# Fitting a helical minibinder to translation machinery-associated protein 22

How do you hold on to a surface where oily side chains sit among charged ones, and where much of the backbone lies in loops? Burying the oily parts is favorable, but each polar group taken out of water needs a new partner. That is the problem posed by our site on translation machinery-associated protein 22 from Cryptococcus neoformans.

Here is the target sequence: MASAVSGPSTKQVHPFYCAVCSLPTEYCEFGPSVSKCKAWLEEQDKDEYERVWGEGALASRIGTLSLDKQEKLEADAAKLEKKAAKKAEAEAKKKEQTKIIIKRSERTKRKHQTHIQNLELFGVDLKKAAKQFAGKFATGSSVSKTPQGEEEIVIQGDVGDEIVEMIRQQVGALKGVPADQITRVEVKKKKEAEEPAA

And here is the starting binder, 86 residues long: PDRESERRARRALRRGDLHQVMVIFVEYVHYYRNRGKSAEEVIRRANRLYRFVRNYLRRNARSEEDEENIRNFRRFYRRVVLHIRQ

In silico complex, binder last:
Amino acid sequence: MASAVSGPSTKQVHPFYCAVCSLPTEYCEFGPSVSKCKAWLEEQDKDEYERVWGEGALASRIGTLSLDKQEKLEADAAKLEKKAAKKAEAEAKKKEQTKIIIKRSERTKRKHQTHIQNLELFGVDLKKAAKQFAGKFATGSSVSKTPQGEEEIVIQGDVGDEIVEMIRQQVGALKGVPADQITRVEVKKKKEAEEPAA
Amino acid sequence: PDRESERRARRALRRGDLHQVMVIFVEYVHYYRNRGKSAEEVIRRANRLYRFVRNYLRRNARSEEDEENIRNFRRFYRRVVLHIRQ
């Protein structure tokens, strides 16, 4: 997946700074030394002075933005912050409820595979983790996609217990994974309606 | 820069140095603009710092001069936000 942010980036800013107040010249009017800032800029750079203090710019500053429009801009910024906070809260709640799923399946007769799902939700680099498992267990380990398009790690062999212990020990790429949010699942070989004893 | 800017702003506010608060605010905003963040993200960060400053000023306001300083800082903030949207 490419960039997480889709909105347009702001342009880089290279402001003309006032030597009197150390603010960009467009903000001098809010400072304590307006008259000194104005005089300095007129002497320093007449084109910049006209841009900032010229009759057109002055009229705009004195008479154009109503308090209602300025309040709306502030309200829009607050609305965006509230929306971002609500989104962050929802994602944190989802992460707290999500469990790491370790599935054991039978690839062929007497040969098993171990599947690990949801590790990426806890910040794990799946490629690094797969390499770590392959080295640790001396077996094939790779990142694969589920039918839903989510990524999982598939490991040859029945190594679920060892993976749980590696998580408990916070080994390598598994740092930050909660050991108390693990669920073990066995994938059934045939489609019989078998209900577990609750 | 978020924690550093807030610490610097708090120190300037304790001194009553609103000019320095404006300098810090502009530096903070320009830091994120120059890193290519979206206008929405820059405004969100600016609004958070603005509210921190505004709340401090409101809590400590005792005179008409203090109230004018609050209005002046609000006008300054609005100008900064307008420039971010450009």

Nothing here is measured in a lab: every structure and every effect is a computer prediction.

At the start, binder helices 2 and 4 lie against the target's L23, Y27 and F30, while the end of helix 2 and the following loop run along target residues S9 to V13. We compare each mutant with the template, meaning the best design so far.

## R to Y at position 54

When R to Y at position 54 is introduced, the predicted complex is slightly tighter. The arginine, on binder helix 3, has no lasting contact, whereas the tyrosine rests against the target's E81 and A84. The binder also shifts: its N47 and Y50 meet target L80, and Y50 hydrogen bonds to target E81, although binder R79 leaves target R61. The benefit may therefore come from engaging helix 3 as a whole. This mutant becomes the template.

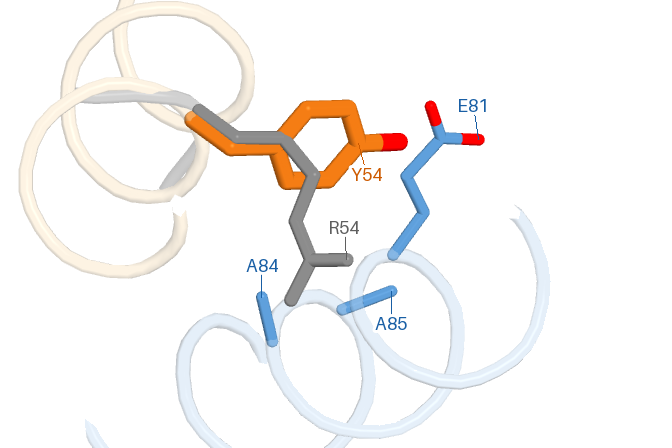
R to Y at position 54, with the old binder overlaid on the new pose, the old side chain in gray, the new in orange, and target E81, A84 and A85 in blue. Throughout, dashed lines are the polar contacts of just the one model drawn; the discussion ignores those that don't recur across predictions.

## R to K at position 7

Our note on R to K at position 7 reads: probably a neutral change. This position is on binder helix 1, and neither side chain keeps hold of the target. Some contacts come and go elsewhere, with no clear net effect. We keep the arginine.

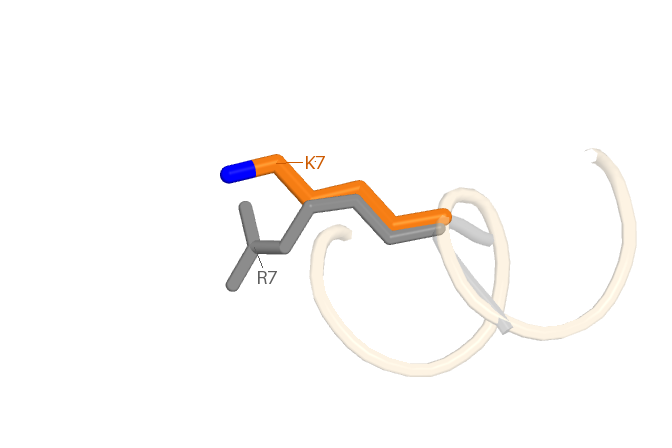
R to K at position 7, with the old binder overlaid on the new pose and no target residue near enough to draw.

## R to S at position 7

In this binder, R to S at position 7 does not alter predicted binding. Serine gives up both length and positive charge, and it too finds no steady partner. That suggests the interface asks little of this position. The template is unchanged.

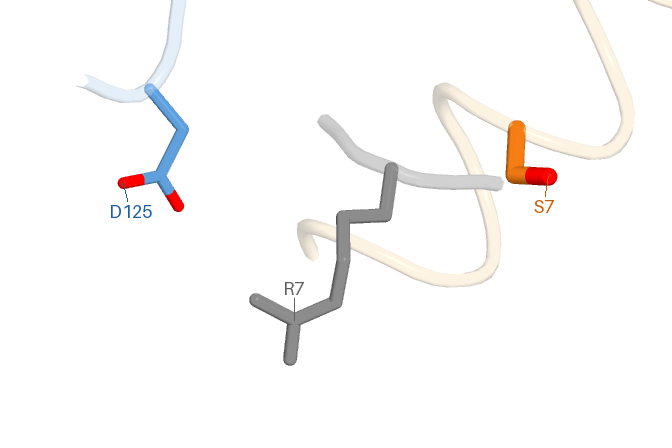
R to S at position 7, shown with target D125.

## V to H at position 80

With V to H at position 80, the modelled complex is far weaker. The valine, on binder helix 4, sits against the ring of target Y27. The mutant cannot be placed on the target with confidence, so we have no new contacts to trust. A reasonable inference is that a larger, polar ring fits poorly where a small hydrophobic group had been. Valine stays.

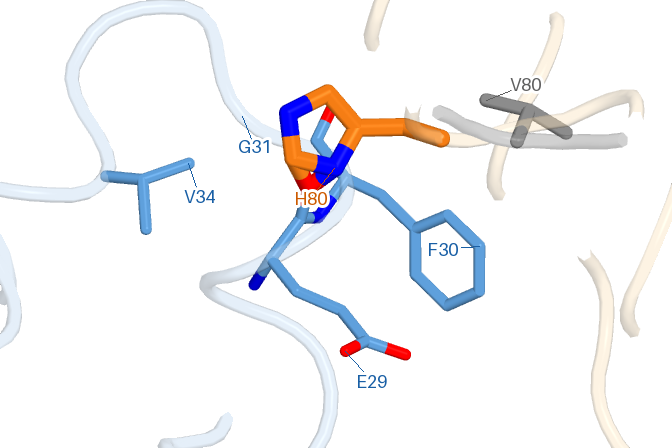
V to H at position 80, with the old binder overlaid on the new pose, and target E29, F30, G31 and V34.

## H to N at position 19

H to N at position 19 probably makes a better binder, according to the prediction. The histidine, on binder helix 2, hydrogen bonds to the backbone of target C21 and touches C21, L23 and P32. Asparagine keeps the hydrogen bond but leans only on P32.

So here a design improves while losing contacts, which the contacts alone do not explain. Perhaps the smaller amide satisfies that backbone with less crowding. We carry N19 forward alongside Y54.

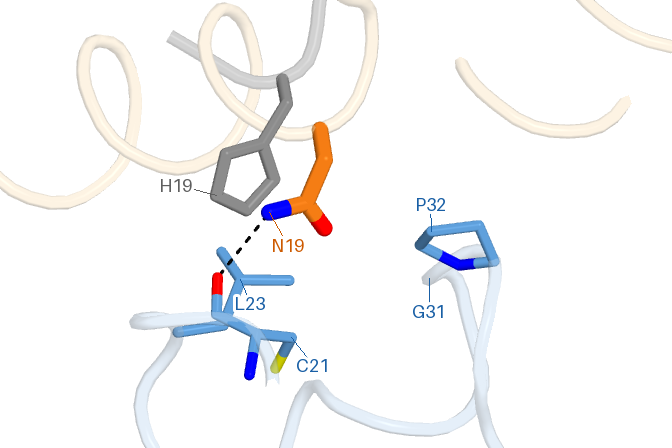
H to N at position 19, beside target C21, L23, G31 and P32.

## E to D at position 27

In this template, E to D at position 27 leaves computed binding about the same. The glutamate on helix 2 has no regular partner, while the shorter aspartate hydrogen bonds to target Y17. Such a bond may do little more than replace one to water. We keep the glutamate.

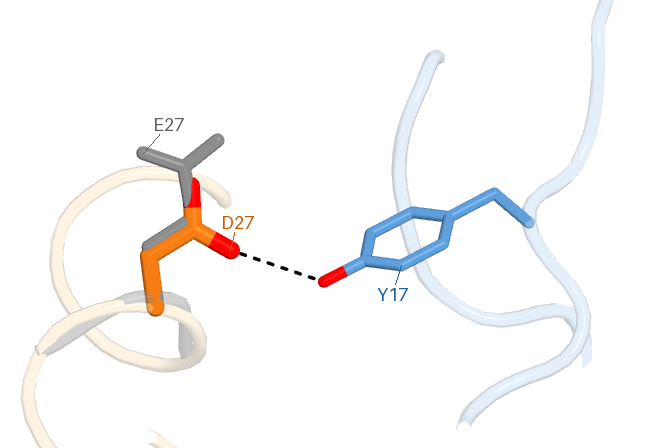
E to D at position 27, with target Y17.

## M to F at position 22

When we introduce M to F at position 22, the predicted complex is essentially no different. Both side chains reach from helix 2 to the target's L23 and F30. This hydrophobic patch seems to accept either a flexible chain or an aromatic ring. Methionine remains.

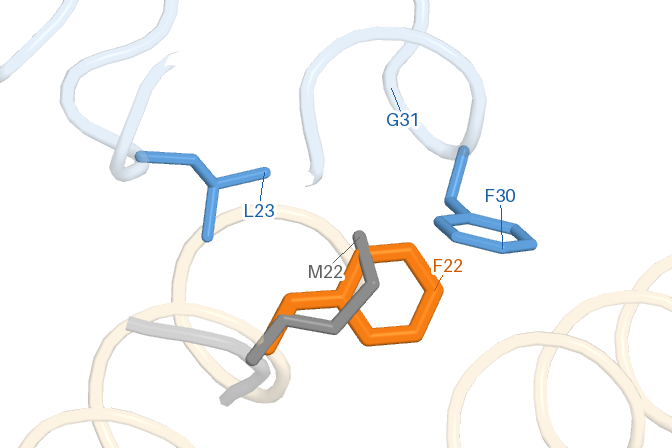
M to F at position 22, near target L23, F30 and G31.

## Y to L at position 50

For Y to L at position 50, the computed verdict is probably a worse binder. The tyrosine does two jobs, lying against target L80 and E81 and hydrogen bonding to E81. Leucine, shorter and without a hydroxyl, does neither. The pose moves, binder N47 and R51 lose target L80, and binder Y54 loses target E81. Y50 thus appears to help seat helix 3, and we retain it.

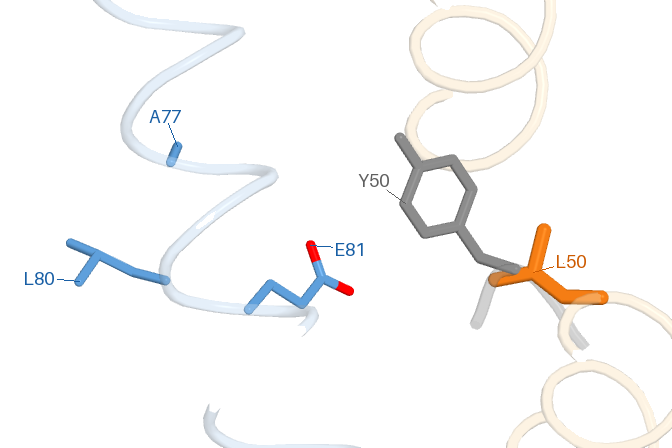
Y to L at position 50, with target A77, L80 and E81.

## H to E at position 30

In this binder, H to E at position 30 reduces predicted binding. The histidine on helix 2 rests on target V13 and P15, but glutamate makes no stable contact, plausibly because a carboxylate suits that nonpolar surface poorly. Nearby, binder R33 lets go of target V13, and binder N34 loses its hydrogen bond to the V13 backbone. Histidine stays.

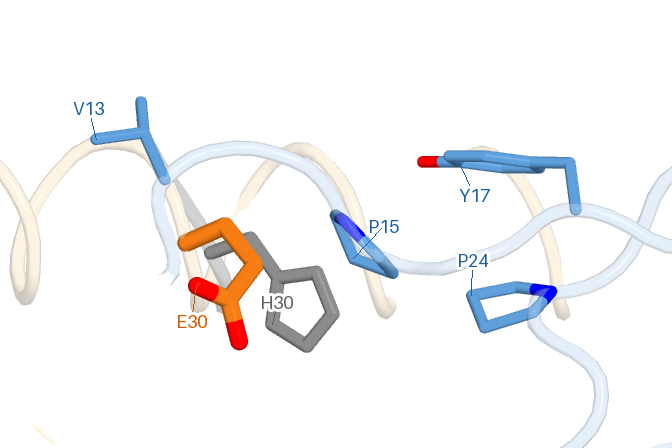
H to E at position 30, with target V13, P15, Y17 and P24.

## A to R at position 39

Introduce A to R at position 39, and the modelled complex is about as tight as before. The alanine on helix 3 only grazes target S9 and T10. Arginine brings a positive charge close to target K11, which should be unfavorable, though water or new hydrogen bonds elsewhere may offset it. We keep the alanine.

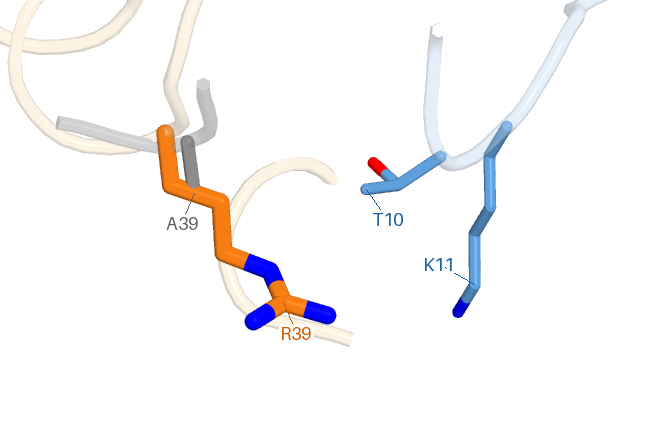
A to R at position 39, beside target T10 and K11.

## R to M at position 78

The prediction marks R to M at position 78 as probably a better binder. In the template, this helix 4 arginine forms a salt bridge with target E74. Methionine trades that for packing against both L73 and E74 of the target.

Why might that pay? An exposed salt bridge competes with water and often yields little, while covering a leucine buries hydrophobic surface. M78 joins N19 and Y54 in the template.

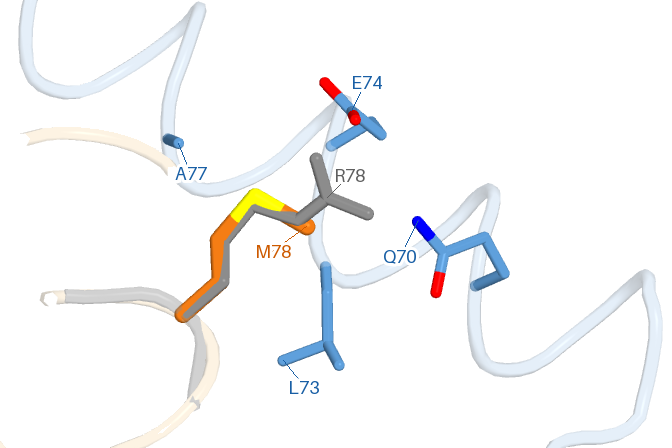
R to M at position 78, with target Q70, L73, E74 and A77.

## G to H at position 36

Here, G to H at position 36 is not expected to alter binding. The glycine, in a binder loop, hydrogen bonds to target S9 through its backbone. Histidine also bonds to S9 and adds some packing there, while binder R74 loses its salt bridge to target E74. With no net gain, glycine remains.

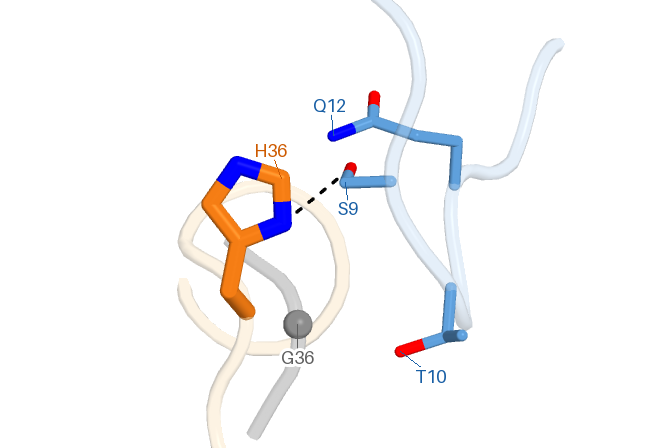
G to H at position 36, near target S9, T10 and Q12.

## L to R at position 82

When L to R at position 82 is introduced, the computed complex is weaker. The leucine on helix 4 touches target L65. Arginine keeps that contact and adds hydrogen bonds to target T64 and the backbone of S60. However, binder N72 and Y77 lose their packing on target F30 and A77, respectively. Those losses, or the cost of putting a charge beside a leucine, may outweigh the new bonds. We keep L82.

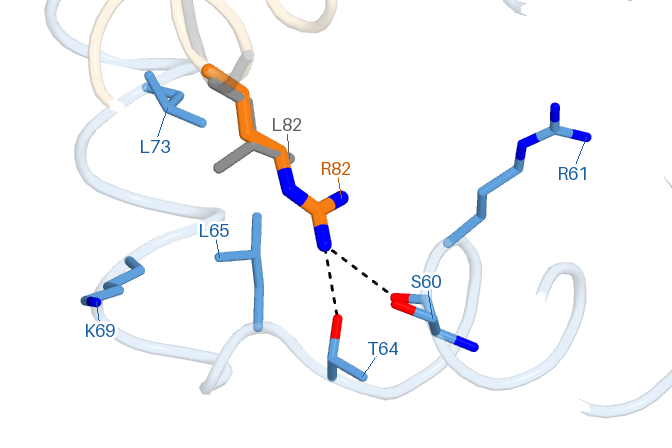
L to R at position 82, with target S60, R61, T64, L65, K69 and L73.

## H to W at position 30

In this template, H to W at position 30 lowers predicted binding. Tryptophan preserves histidine's contacts with target V13 and P15 and also reaches target H14. Yet, just as with glutamate, binder R33 comes off target V13 and binder N34 loses its bond to that residue's backbone. Histidine may have the size and character to sit here while letting its neighbors engage. It stays.

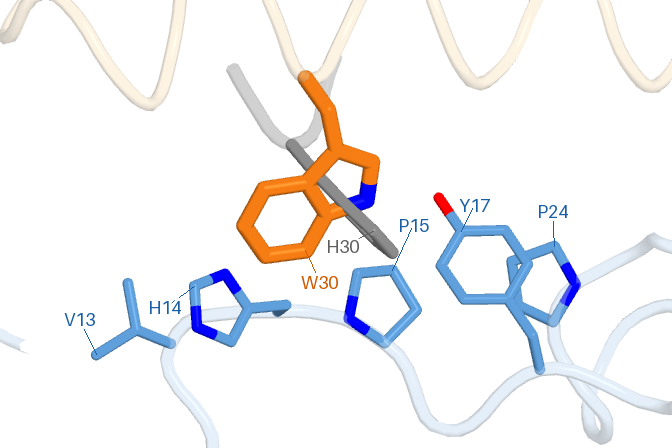
H to W at position 30, with target V13, H14, P15, Y17 and P24.

## V to I at position 23

We can label V to I at position 23 a probably neutral substitution. Both branched side chains extend from helix 2 to target S22 and L23. The extra carbon seems to fit without finding anything new, so the template keeps valine.

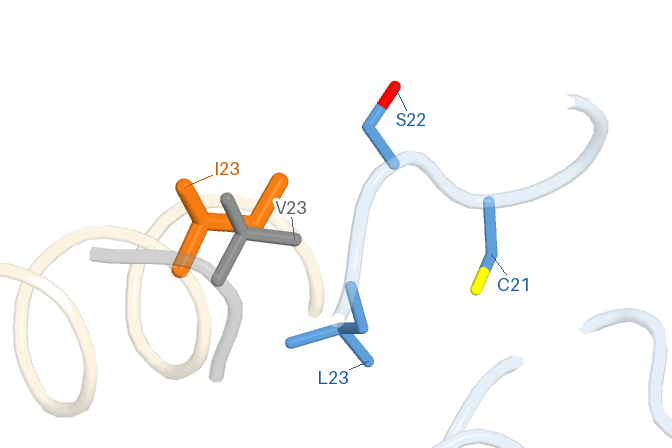
V to I at position 23, beside target C21, S22 and L23.

## H to L at position 83

With H to L at position 83, the predicted complex is neither clearly tighter nor weaker. The histidine on helix 4 both touches and hydrogen bonds to target E26 and Y27, and leucine keeps only the packing. Several helix 2 contacts also rearrange. The histidine's hydrogen bonds look dispensable, but the template is unchanged.

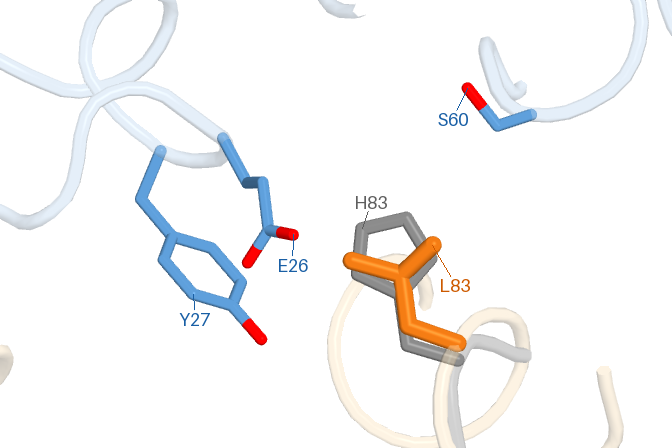
H to L at position 83, with target E26, Y27 and S60.

## Y to N at position 54

The computed call on Y to N at position 54 is probably a worse binder. Tyrosine lies against target E81, while asparagine holds no contact. Binder N47 and Y50 also leave target L80, and Y50 loses its hydrogen bond to target E81. These are the contacts that arrive when tyrosine replaces arginine, which supports the idea that the ring helps position helix 3. Tyrosine stays.

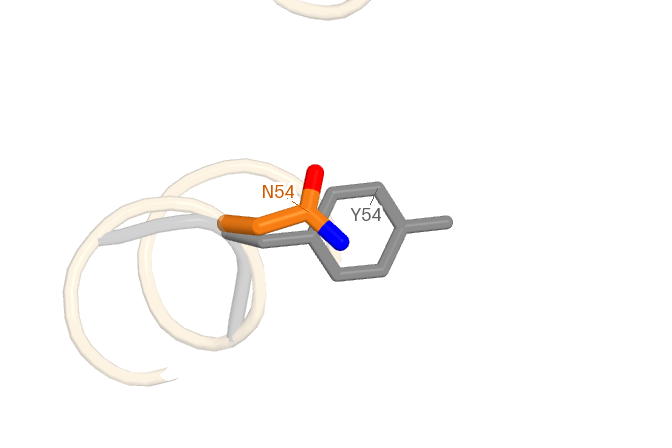
Y to N at position 54, with the old binder overlaid on the new pose and no target residue near enough to draw.

## What this target wants from a binder

The best design combines R to Y at position 54, H to N at position 19 and R to M at position 78. It is predicted to bind far better than the starting design, with moderate confidence in the modelled interface.

Here is its sequence: PDRESERRARRALRRGDLNQVMVIFVEYVHYYRNRGKSAEEVIRRANRLYRFVYNYLRRNARSEEDEENIRNFRRFYMRVVLHIRQ

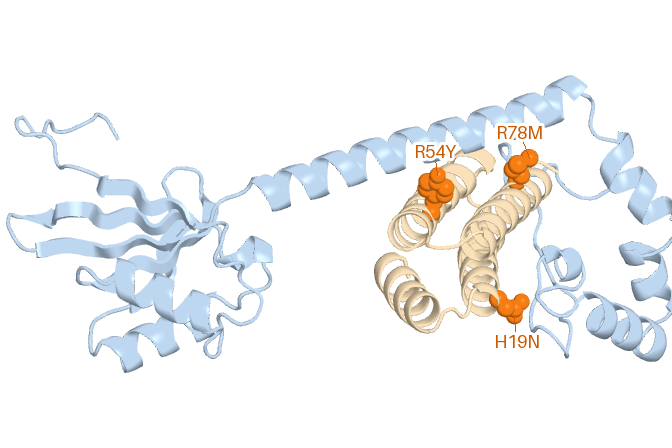
The whole final complex, with the target in pale blue, the binder in pale orange and the side chains that differ from the start as orange spheres.

The predictions favor a hydrophobic center, with binder M22, V23, V26, F76 and V80 covering the target's L23, P24, Y27 and F30. Positions 22 and 23 tolerate somewhat larger nonpolar groups, and nearby position 83 accepts leucine. Along the target's loops, the preference is for a compact hydrogen-bonding asparagine at binder position 19 and a histidine at 30.

Against the target's helical stretch from L73 to A84, the predictions favor tyrosines at binder positions 50 and 54, and methionine over arginine at 78. Leucine at 82 suits target L65.

Above all, they advise against histidine at position 80. They also disfavor glutamate or tryptophan at 30, arginine at 82, and replacing the tyrosines with leucine at 50 or asparagine at 54. An added hydrogen bond is no guarantee of a predicted gain on this target, so judge each substitution by what happens to the rest of the interface as well.